The starting design was an antibody Fv against a bacterial glyoxalase.

Target sequence: MPPDSAAPRRAPSARASTEFLGFEHVQIVIPDGEERRAREFYVDVLGFTEIVRPESLGGTGGGWFRNGAVQLHLGAARDFHPASKAHPAWIVPDLADLVARCETAGRTIESAVPLPGFERVHVYDPFGNRLELMERTA

Starting design: VH: EVQLQQSGPDLVKPGASVKISCKTSGYIFTSYNLHWVKQSHGKSLEWIGGILTIFGIASYNQKFKDKATMTVDKSSSTGYMELRSLTSEDSAVYYCTRTEITEDGSPTLDYWGQGTLVTVSS VL: DIQMTQTTSSLSASLGDRVTITCSASQGINYFLNWYQQKPDGTVKLLIYYTSKLQSGVPSRFSGSGSGTDYSLTISNLEPEDIATYYCQQSLEYPYTFGGGTKLEIK

Modelled complex:
């Protein structure tokens, strides 16, 4: 490989000391062509707001969304398999109200074994992807 | 052991109400939903609804929303379903059952009560 | 609502036979399919969840398969205690819905 006259590559730190600063986003996969049903849930029920996806990324389908500090990307896939085990867990200020909204929308909602410091439930989106919704108790 | 113990059979008159109990034991009541299922004689199973035991929030099959009312009593780990304005079409066996989220993350009805026969007669 | 259909309402077989019971959904249910056994005394037990996973305590002669809208339950080496009615049920969304049931009888 021909050498480049660019500066040497930066050497890594000797120890793994990196602090992760948070999630920039989470991606959830949806079936290709189901964006309307996904918006009926993620926007109309969960209260996400659709945001602009940069044109420079190319591709079609899905969409980008935000609710407060949470950014959600919906990615469309032709060979869809639901993420019924892997899931995000979102902290919300009023779990009972959000659960009631999910119930009204006909979503499957399941109780969960308690975690210290939280009340929580699991909700399935229209495609079988699992979500965890939590509220701090202390 | 997980157990769902239902109240005994009821013979009731048309127009009356009946309240069926489902006493649970062997697990943390508020960690699992309860569901109710109807089976008319010789017929399939029909889902009536489910109740989030932690919040007492019920989801109903639209067919039964004007017929059934599900409630819970956390202090006794007991679920209830009241059927109102009974007719002969309400004569059936009624089951309570519990959901669990399986290892693959999907819901299932993993434990069932023994069933409660309700007979509506003149 | 998702409609679940078991076209075979009754099925007769001999001890030791391999039996397959089918179930179809009116739309894709993404593997959210459970099978239940109801004995003649009315007792209901979970057999199979998530299409193909065996519930604890269920004999390995029971198996499930399928995808999309089409699912099946197979019983290999039929035994006398398998006299029962078998129901499929989707758990993707409310209302949960059951198939019409398939009654299995021993010849």
């Amino acid at each position: 490989m021909p050498p480049d006259s660019a500066a040497p590559r930066r050497a890594p730190s000797a120890r793994a000391s990196t602090e992760f600063l948070g999630f920039e986003h989470v991606q959830i996969v949806i079936p290709d062509g189901e964006e309307r049903r996904a918006r009926e849930f993620y926007v109309d029920v969960l209260g996400f707001t659709e945001i602009v996806r940069p044109e420079s990324l190319g591709g079609t389908g899905g969409g980008w969304f935000r609710n407060g500090a949470v950014q959600l990307h919906l990615g469309a896939a032709r060979d869809f398999h639901p993420a019924s085990k892997a899931h995000p867990a979102w902290i919300v200020p009023d779990l009972a109200d959000l659960v009631a909204r999910c119930e009204t929308a006909g979503r499957t909602i399941e109780s969960a074994v308690p975690l210290p410091g939280f009340e929580r439930v699991h909700v399935y989106d229209p495609f079988g992807n699992r979500l965890e919704l939590m509220e701090r108790t202390a | 052991e997980v157990q769902l113990q239902q109240s005994g059979p009821d013979l009731v008159k048309p127009g009356a109400s009946v309240k069926i109990s489902c006493k649970t034991s062997g697990y943390i009541f508020t960690s699992y939903n309860l569901h109710w299922v109807k089976q008319s004689h010789g017929k399939s199973l029909e889902w009536i609804g489910g109740i989030l035991t932690i919040f007492g929030i019920a989801s109903y099959n639209q067919k039964f929303k004007d017929k059934a009312t599900m409630t819970v009593d956390k202090s006794s780990s007991t679920g209830y379903m009241e059927l109102r304005s009974l007719t002969s079409e309400d004569s059936a066996v009624y089951y309570c059952t519990r959901t669990e989220i399986t290892e693959d993350g999907s819901p299932t009805l993993d434990y069932w009560g023994q069933g409660t026969l309700v007979t509506v007669s003149s | 609502d998702i409609q679940m259909t078991q076209t075979t309402s009754s099925l007769s077989a001999s001890l030791g036979d391999r039996v397959t019971i089918t179930c179809s959904a009116s739309q894709g249910i993404n593997y959210f399919l459970n099978w239940y056994q109801q004995k003649p005394d009315g007792t209901v037990k979970l057999l199979i969840y998530y299409t193909s996973k065996l519930q604890s305590g269920v004999p390995s002669r029971f198996s499930g398969s399928g995808s999309g809208t089409d699912y099946s339950l197979t019983i290999s080496n039929l035994e006398p205690e398998d006299i029962a009615t078998y129901y499929c049920q989707q758990s993707l969304e409310y209302p949960y819905t059951f198939g019409g049931g398939t009654k299995l009888e021993i010849k």

Both chains met the target loop spanning R107 to V113. Heavy CDR-H2 lay against the target helix carrying L95, A96 and V99, while CDR-H3 and light CDR-L1 reached the target's F80 to K85 loop and Y124.

All structures and binding effects here were computed, not measured. Numbering is sequential along each chain, and antibody residues are marked heavy or light.

## Candidate 1: CDR-H3 and CDR-L3

Heavy P107V/light Y96L lowered predicted affinity and was dropped. The proline had rested against target E110 and Y124, and the tyrosine had touched T108 and hydrogen-bonded to E110. No reliable complex emerged, so either lost ring could have been responsible.

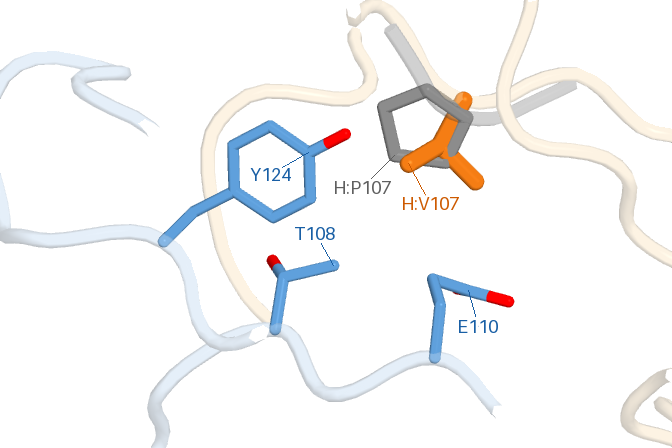
Heavy P107V near target T108, E110 and Y124, with the old side chain gray, the new one orange and target residues blue. Each close-up shows one of several predicted models, with close polar atoms joined by dashes; a bond that most other predictions lack is treated as absent in the text.

## Candidate 2: CDR-H1 and CDR-L2

With heavy S31G/light Y50F, the modelled interface improved, giving a new best design so far. Glycine gave up serine's packing against target V113, while phenylalanine settled onto P82 and S84, which tyrosine had only grazed. Shedding the hydroxyl may have allowed a closer fit, though neither swap was tested alone.

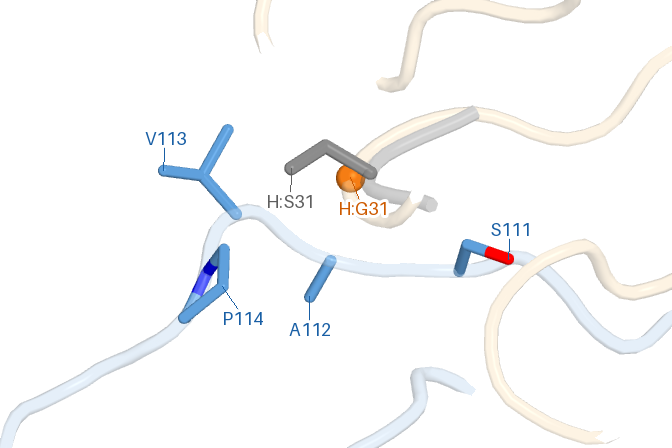
Heavy S31G beside target S111, A112, V113 and P114.

## Candidate 3: CDR-H3 and CDR-L3

Heavy I101N/light L92S was predicted to be harmful and was set aside. Isoleucine had lain against target E110 and H122, whereas asparagine merely brushed V113, perhaps lacking the shape to fill that space. Light position 92 also lost its backbone hydrogen bond to target T108.

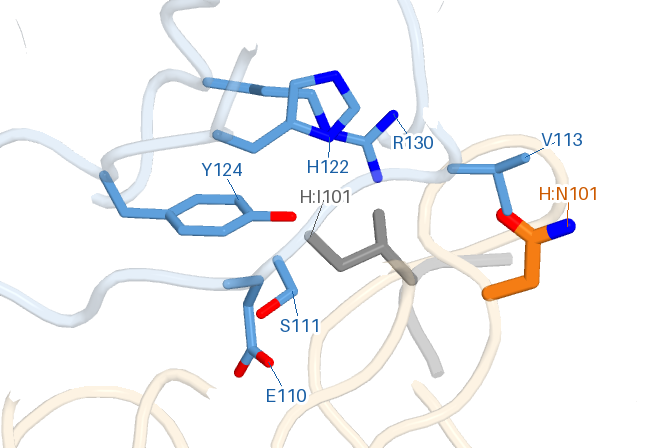
Heavy I101N with target E110, V113 and H122.

## Candidate 4: CDR-H3

Predicted affinity fell with heavy T102I/S106L, which was not kept. Heavy position 102 made no lasting contact in either form. Leucine pressed against target S84, which serine had only skimmed, but light F32 lost its contact there and heavy E103 lost its backbone bond to target K85. The added bulk may have displaced its neighbours.

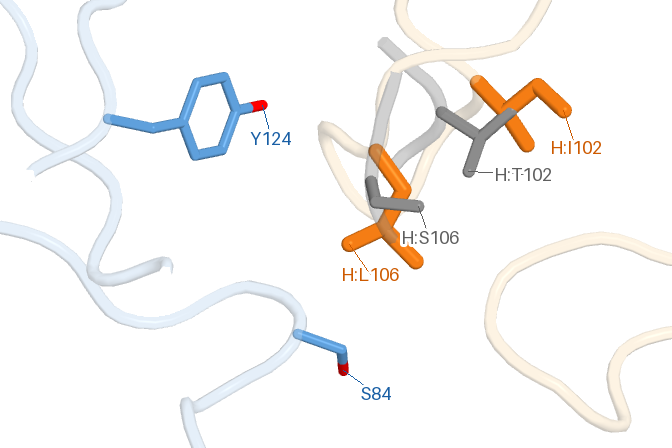
Heavy T102I/S106L near target S84 and Y124.

## Candidate 5: CDR-H2 and CDR-H3

Heavy F55G/T99N made the modelled interface deteriorate sharply and was discarded. Phenylalanine had covered target L95 and A96, and threonine had touched and hydrogen-bonded to E110. The new complex could not be placed reliably. Uncovering a hydrophobic patch is a plausible cost, but the second swap may have contributed.

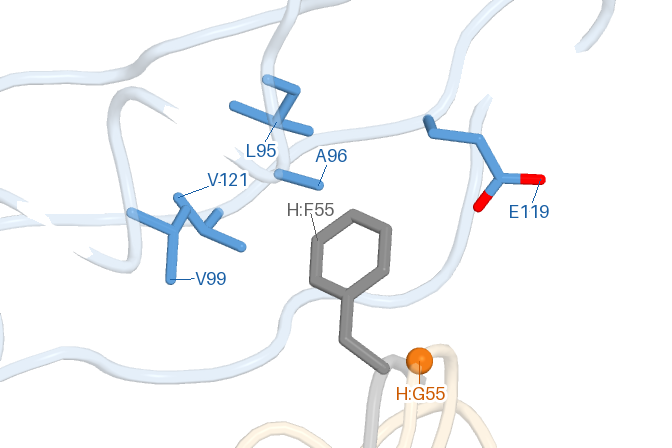
Heavy F55G beside target L95, A96 and V99.

## Candidate 6: CDR-L1 and CDR-L3

Light N30Y/Y96W raised predicted affinity and became the best design so far. Tyrosine gave up asparagine's hydrogen bond to the target F127 backbone but spread across P31, F80, P82 and F127, a ring-rich surface suited to an aromatic partner. Tryptophan hydrogen-bonded to target T108 instead of E110, and light S91 and E93 gained backbone bonds to T108. Either swap could have driven the gain.

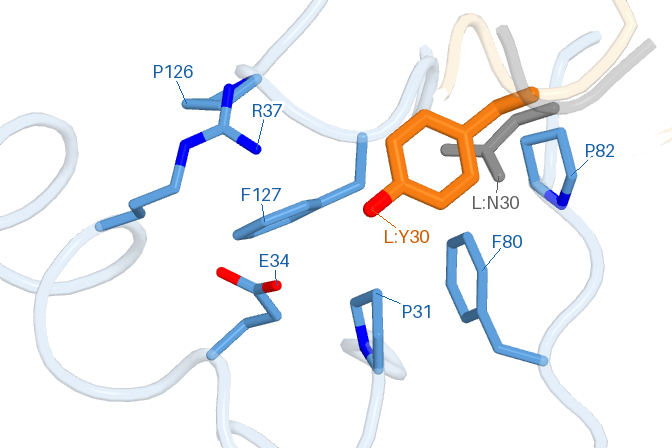
Light N30Y among target P31, F80, P82 and F127.

## Candidate 7: CDR-H1

Heavy N33Y was predicted to be very harmful and was rejected. Asparagine's compact amide had hydrogen-bonded to the backbone of target I109 and S111, and to the S111 side chain. Tyrosine lost these bonds, instead leaning on I109 and bonding to target E103. The ring was probably too long to pair with the loop.

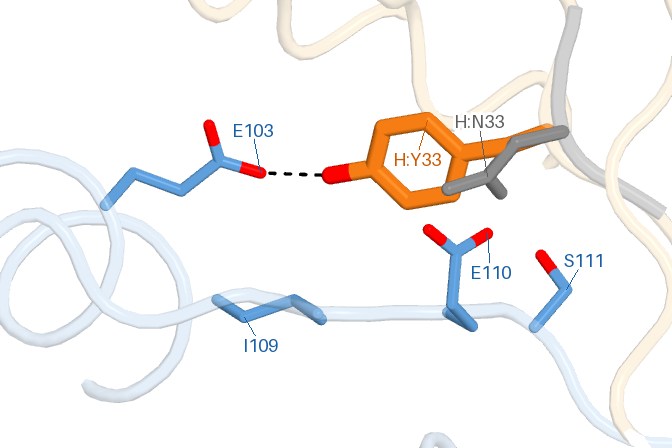
Heavy N33Y with target E103, I109, E110 and S111.

## Candidate 8: CDR-H3

The modelled interface improved with heavy I101T, making this the best design so far. Threonine left target H122, stayed against E110 and added a hydrogen bond to the S111 backbone. Nearby, heavy G105 exchanged its bond to target Y124 for bonds to S84 and R130. Unlike the asparagine tried earlier, threonine retains isoleucine's branching next to the backbone, which may have positioned its polar group well.

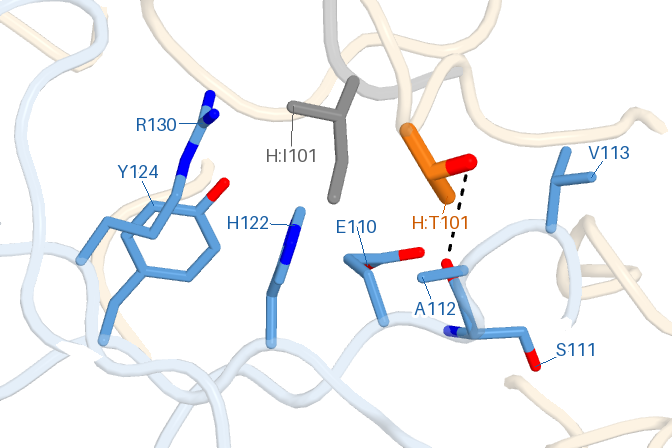
Heavy I101T near target E110, S111 and H122.

## Candidate 9: CDR-H1 and CDR-L1

Predicted affinity was much lower for heavy G31V/light Y30L, and the pair was dropped. Glycine had sat lightly against target S111 to P114, while tyrosine had covered P31, F80, P82 and F127. With no dependable structure for this candidate, crowding by valine and loss of the aromatic face both remained possible causes.

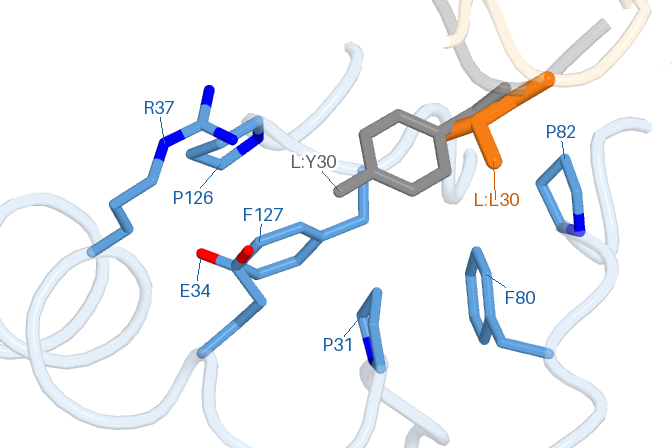
Light Y30L among target P31, F80, P82 and F127.

## Candidate 10: CDR-H3

Heavy T102N/P107L was predicted to be strongly harmful and went no further. Heavy position 102 stayed peripheral, brushing target R130 instead of V113. Leucine kept proline's contacts with target E110 and Y124 but lost T108, and heavy G105 lost its bond to R130. Proline restricts the backbone, so its removal may have loosened the loop.

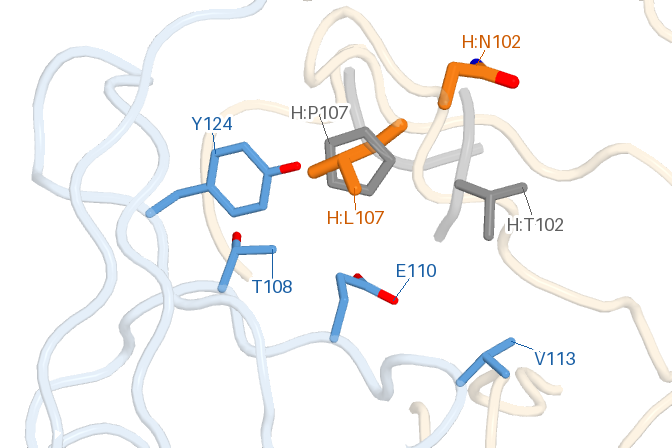
Heavy T102N/P107L with target T108, E110, V113 and Y124.

## Candidate 11: CDR-H2

With heavy L52I/T53P, predicted affinity rose, and this became the best design so far. Isoleucine held only target I109, where leucine had also met E110 and S111. Proline, like threonine, just grazed S111. Heavy I57 gained contact with target V99, but heavy N33 and T99 lost hydrogen bonds to E110. The contacts do not explain the gain, though proline may have stiffened a useful loop shape.

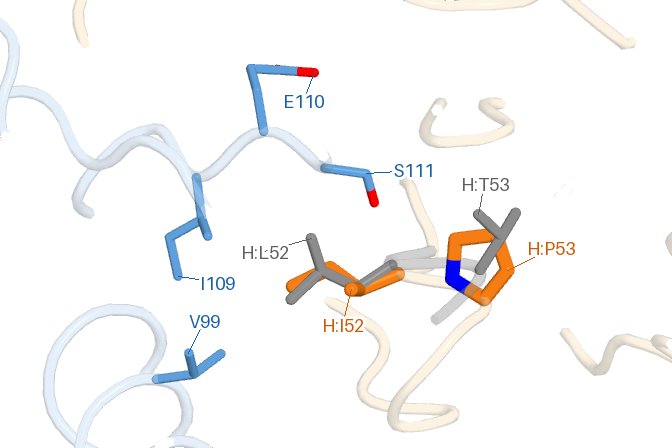
Heavy L52I/T53P near target V99, I109, E110 and S111.

## Candidate 12: CDR-H1

Heavy I28M was predicted to be harmless but brought no clear benefit, so it was not kept. Methionine reached onto target V113, while isoleucine had only skimmed V113 and P114. Extra contact at this edge apparently mattered little.

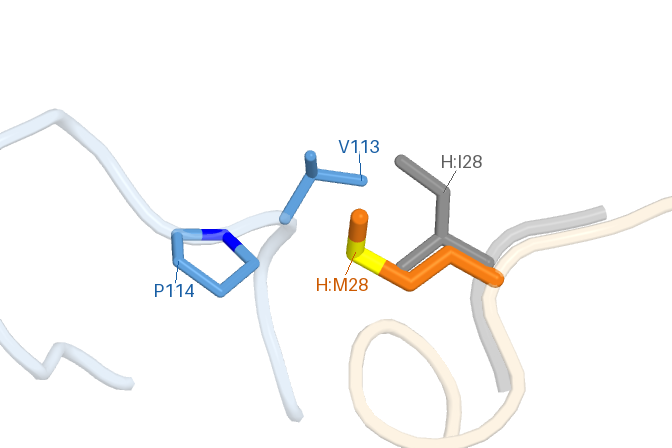
Heavy I28M beside target V113 and P114.

## Candidate 13: CDR-H2 and CDR-L3

The modelled interface deteriorated markedly with heavy I54H/light L92Y, which was rejected. Histidine added a hydrogen bond to isoleucine's existing contact with target E119, and tyrosine bonded to R37 and the P126 backbone. However, light positions 91 and 92 lost their backbone bonds to target T108, and light E93 lost its salt bridge to R107. The new bonds may have come at the cost of shifting CDR-L3.

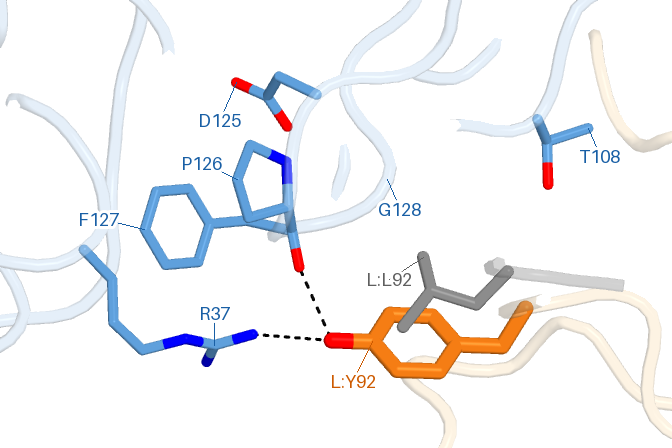
Light L92Y with target R37, T108 and P126.

## Candidate 14: CDR-H3 and CDR-L3

Heavy G105S/light L92T gave much lower predicted affinity and was discarded. Glycine's backbone had hydrogen-bonded to target S84 and R130, but serine made only glancing contact. Threonine's backbone bonded to target R107 instead of T108, and light E93 also lost its T108 bond. Either disturbance could have been costly.

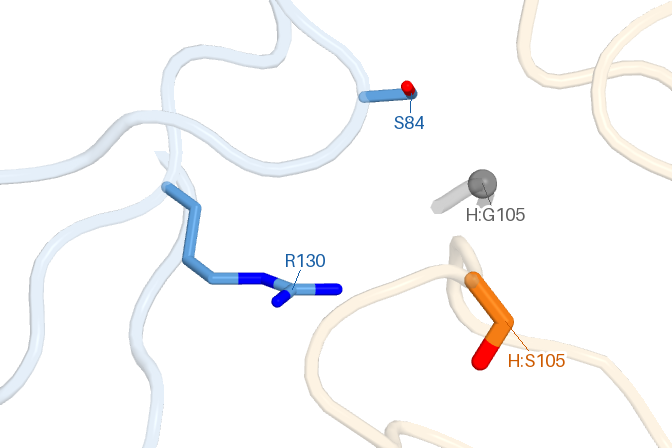
Heavy G105S near target S84 and R130.

## Candidate 15: CDR-H3

Heavy G105L/P107Y was predicted to be very harmful and was not retained. Tyrosine preserved proline's contacts with target T108, E110 and Y124, but leucine lost glycine's bonds to S84 and R130. Light CDR-L3 also lost backbone bonds to target G106 and T108. As with serine, a side chain at heavy position 105 may have prevented close approach, though neither swap there was isolated.

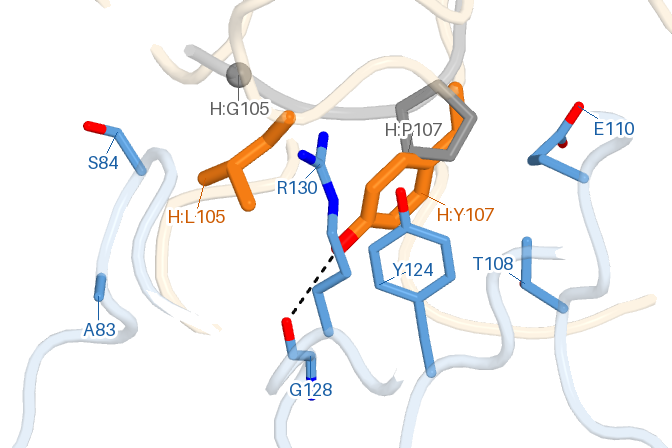
Heavy G105L/P107Y with target S84, T108, E110, Y124 and R130.

## Candidate 16: CDR-H2

Predicted affinity was essentially unchanged by heavy F55W, so phenylalanine stayed. Tryptophan covered the same target L95, A96 and V99 and extended to V121. This hydrophobic patch seemed to accept either ring.

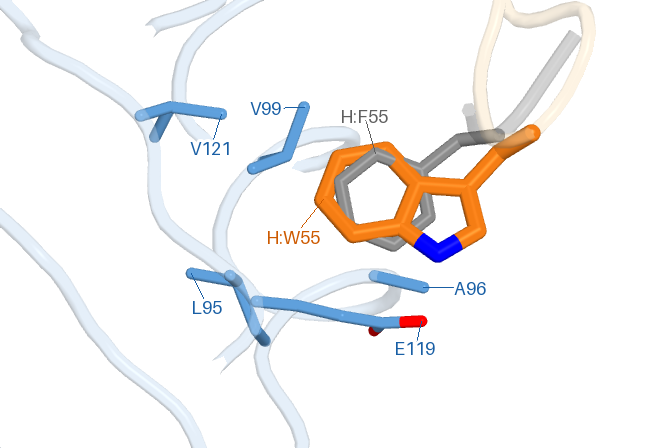
Heavy F55W against target L95, A96, V99 and V121.

## The resulting design

Candidate 11 was the best overall, with much higher predicted affinity than the start and a confidently modelled interface. It carried heavy S31G/L52I/T53P/I101T and light N30Y/Y50F/Y96W.

Final design: VH: EVQLQQSGPDLVKPGASVKISCKTSGYIFTGYNLHWVKQSHGKSLEWIGGIIPIFGIASYNQKFKDKATMTVDKSSSTGYMELRSLTSEDSAVYYCTRTETTEDGSPTLDYWGQGTLVTVSS VL: DIQMTQTTSSLSASLGDRVTITCSASQGIYYFLNWYQQKPDGTVKLLIYFTSKLQSGVPSRFSGSGSGTDYSLTISNLEPEDIATYYCQQSLEYPWTFGGGTKLEIK

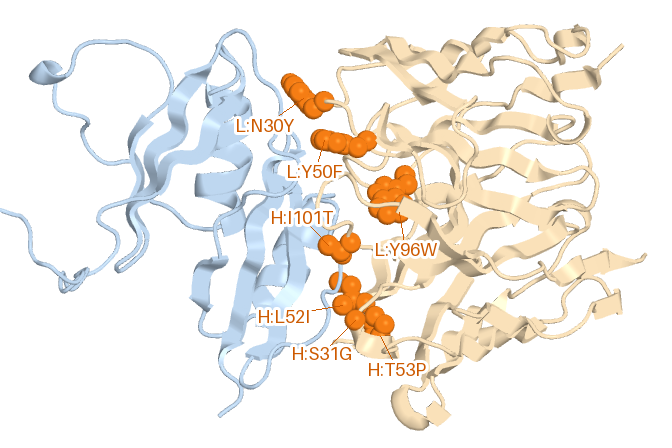
The whole final complex, with the target pale blue, the binder pale orange and side chains that differ from the start as orange spheres.

## What this target wants

The predictions favor compact polar side chains along the target's I109 to S111 backbone: asparagine at heavy 33 and threonine at heavy 101, both supported by single swaps. They also favor aromatic cover, with phenylalanine or tryptophan at heavy 55 over the target helix. Paired swaps suggest light Y30 and F50 around target P82, and light W96 at T108.

Loop shape appears to matter too. The favored design kept heavy G105 against target S84 and R130, heavy P107 against Y124, and the backbone of light S91, L92 and E93 bonded to T108, with light E93 also pairing with target R107. It added heavy G31, I52 and P53, whose individual contributions are unknown.

The predictions argue against a bulky ring at heavy 33 and, less certainly, against replacing heavy G105, heavy P107 or light L92, which were changed only in pairs. They give little reason to add contacts at the edge, particularly at the expense of backbone hydrogen bonds in the centre.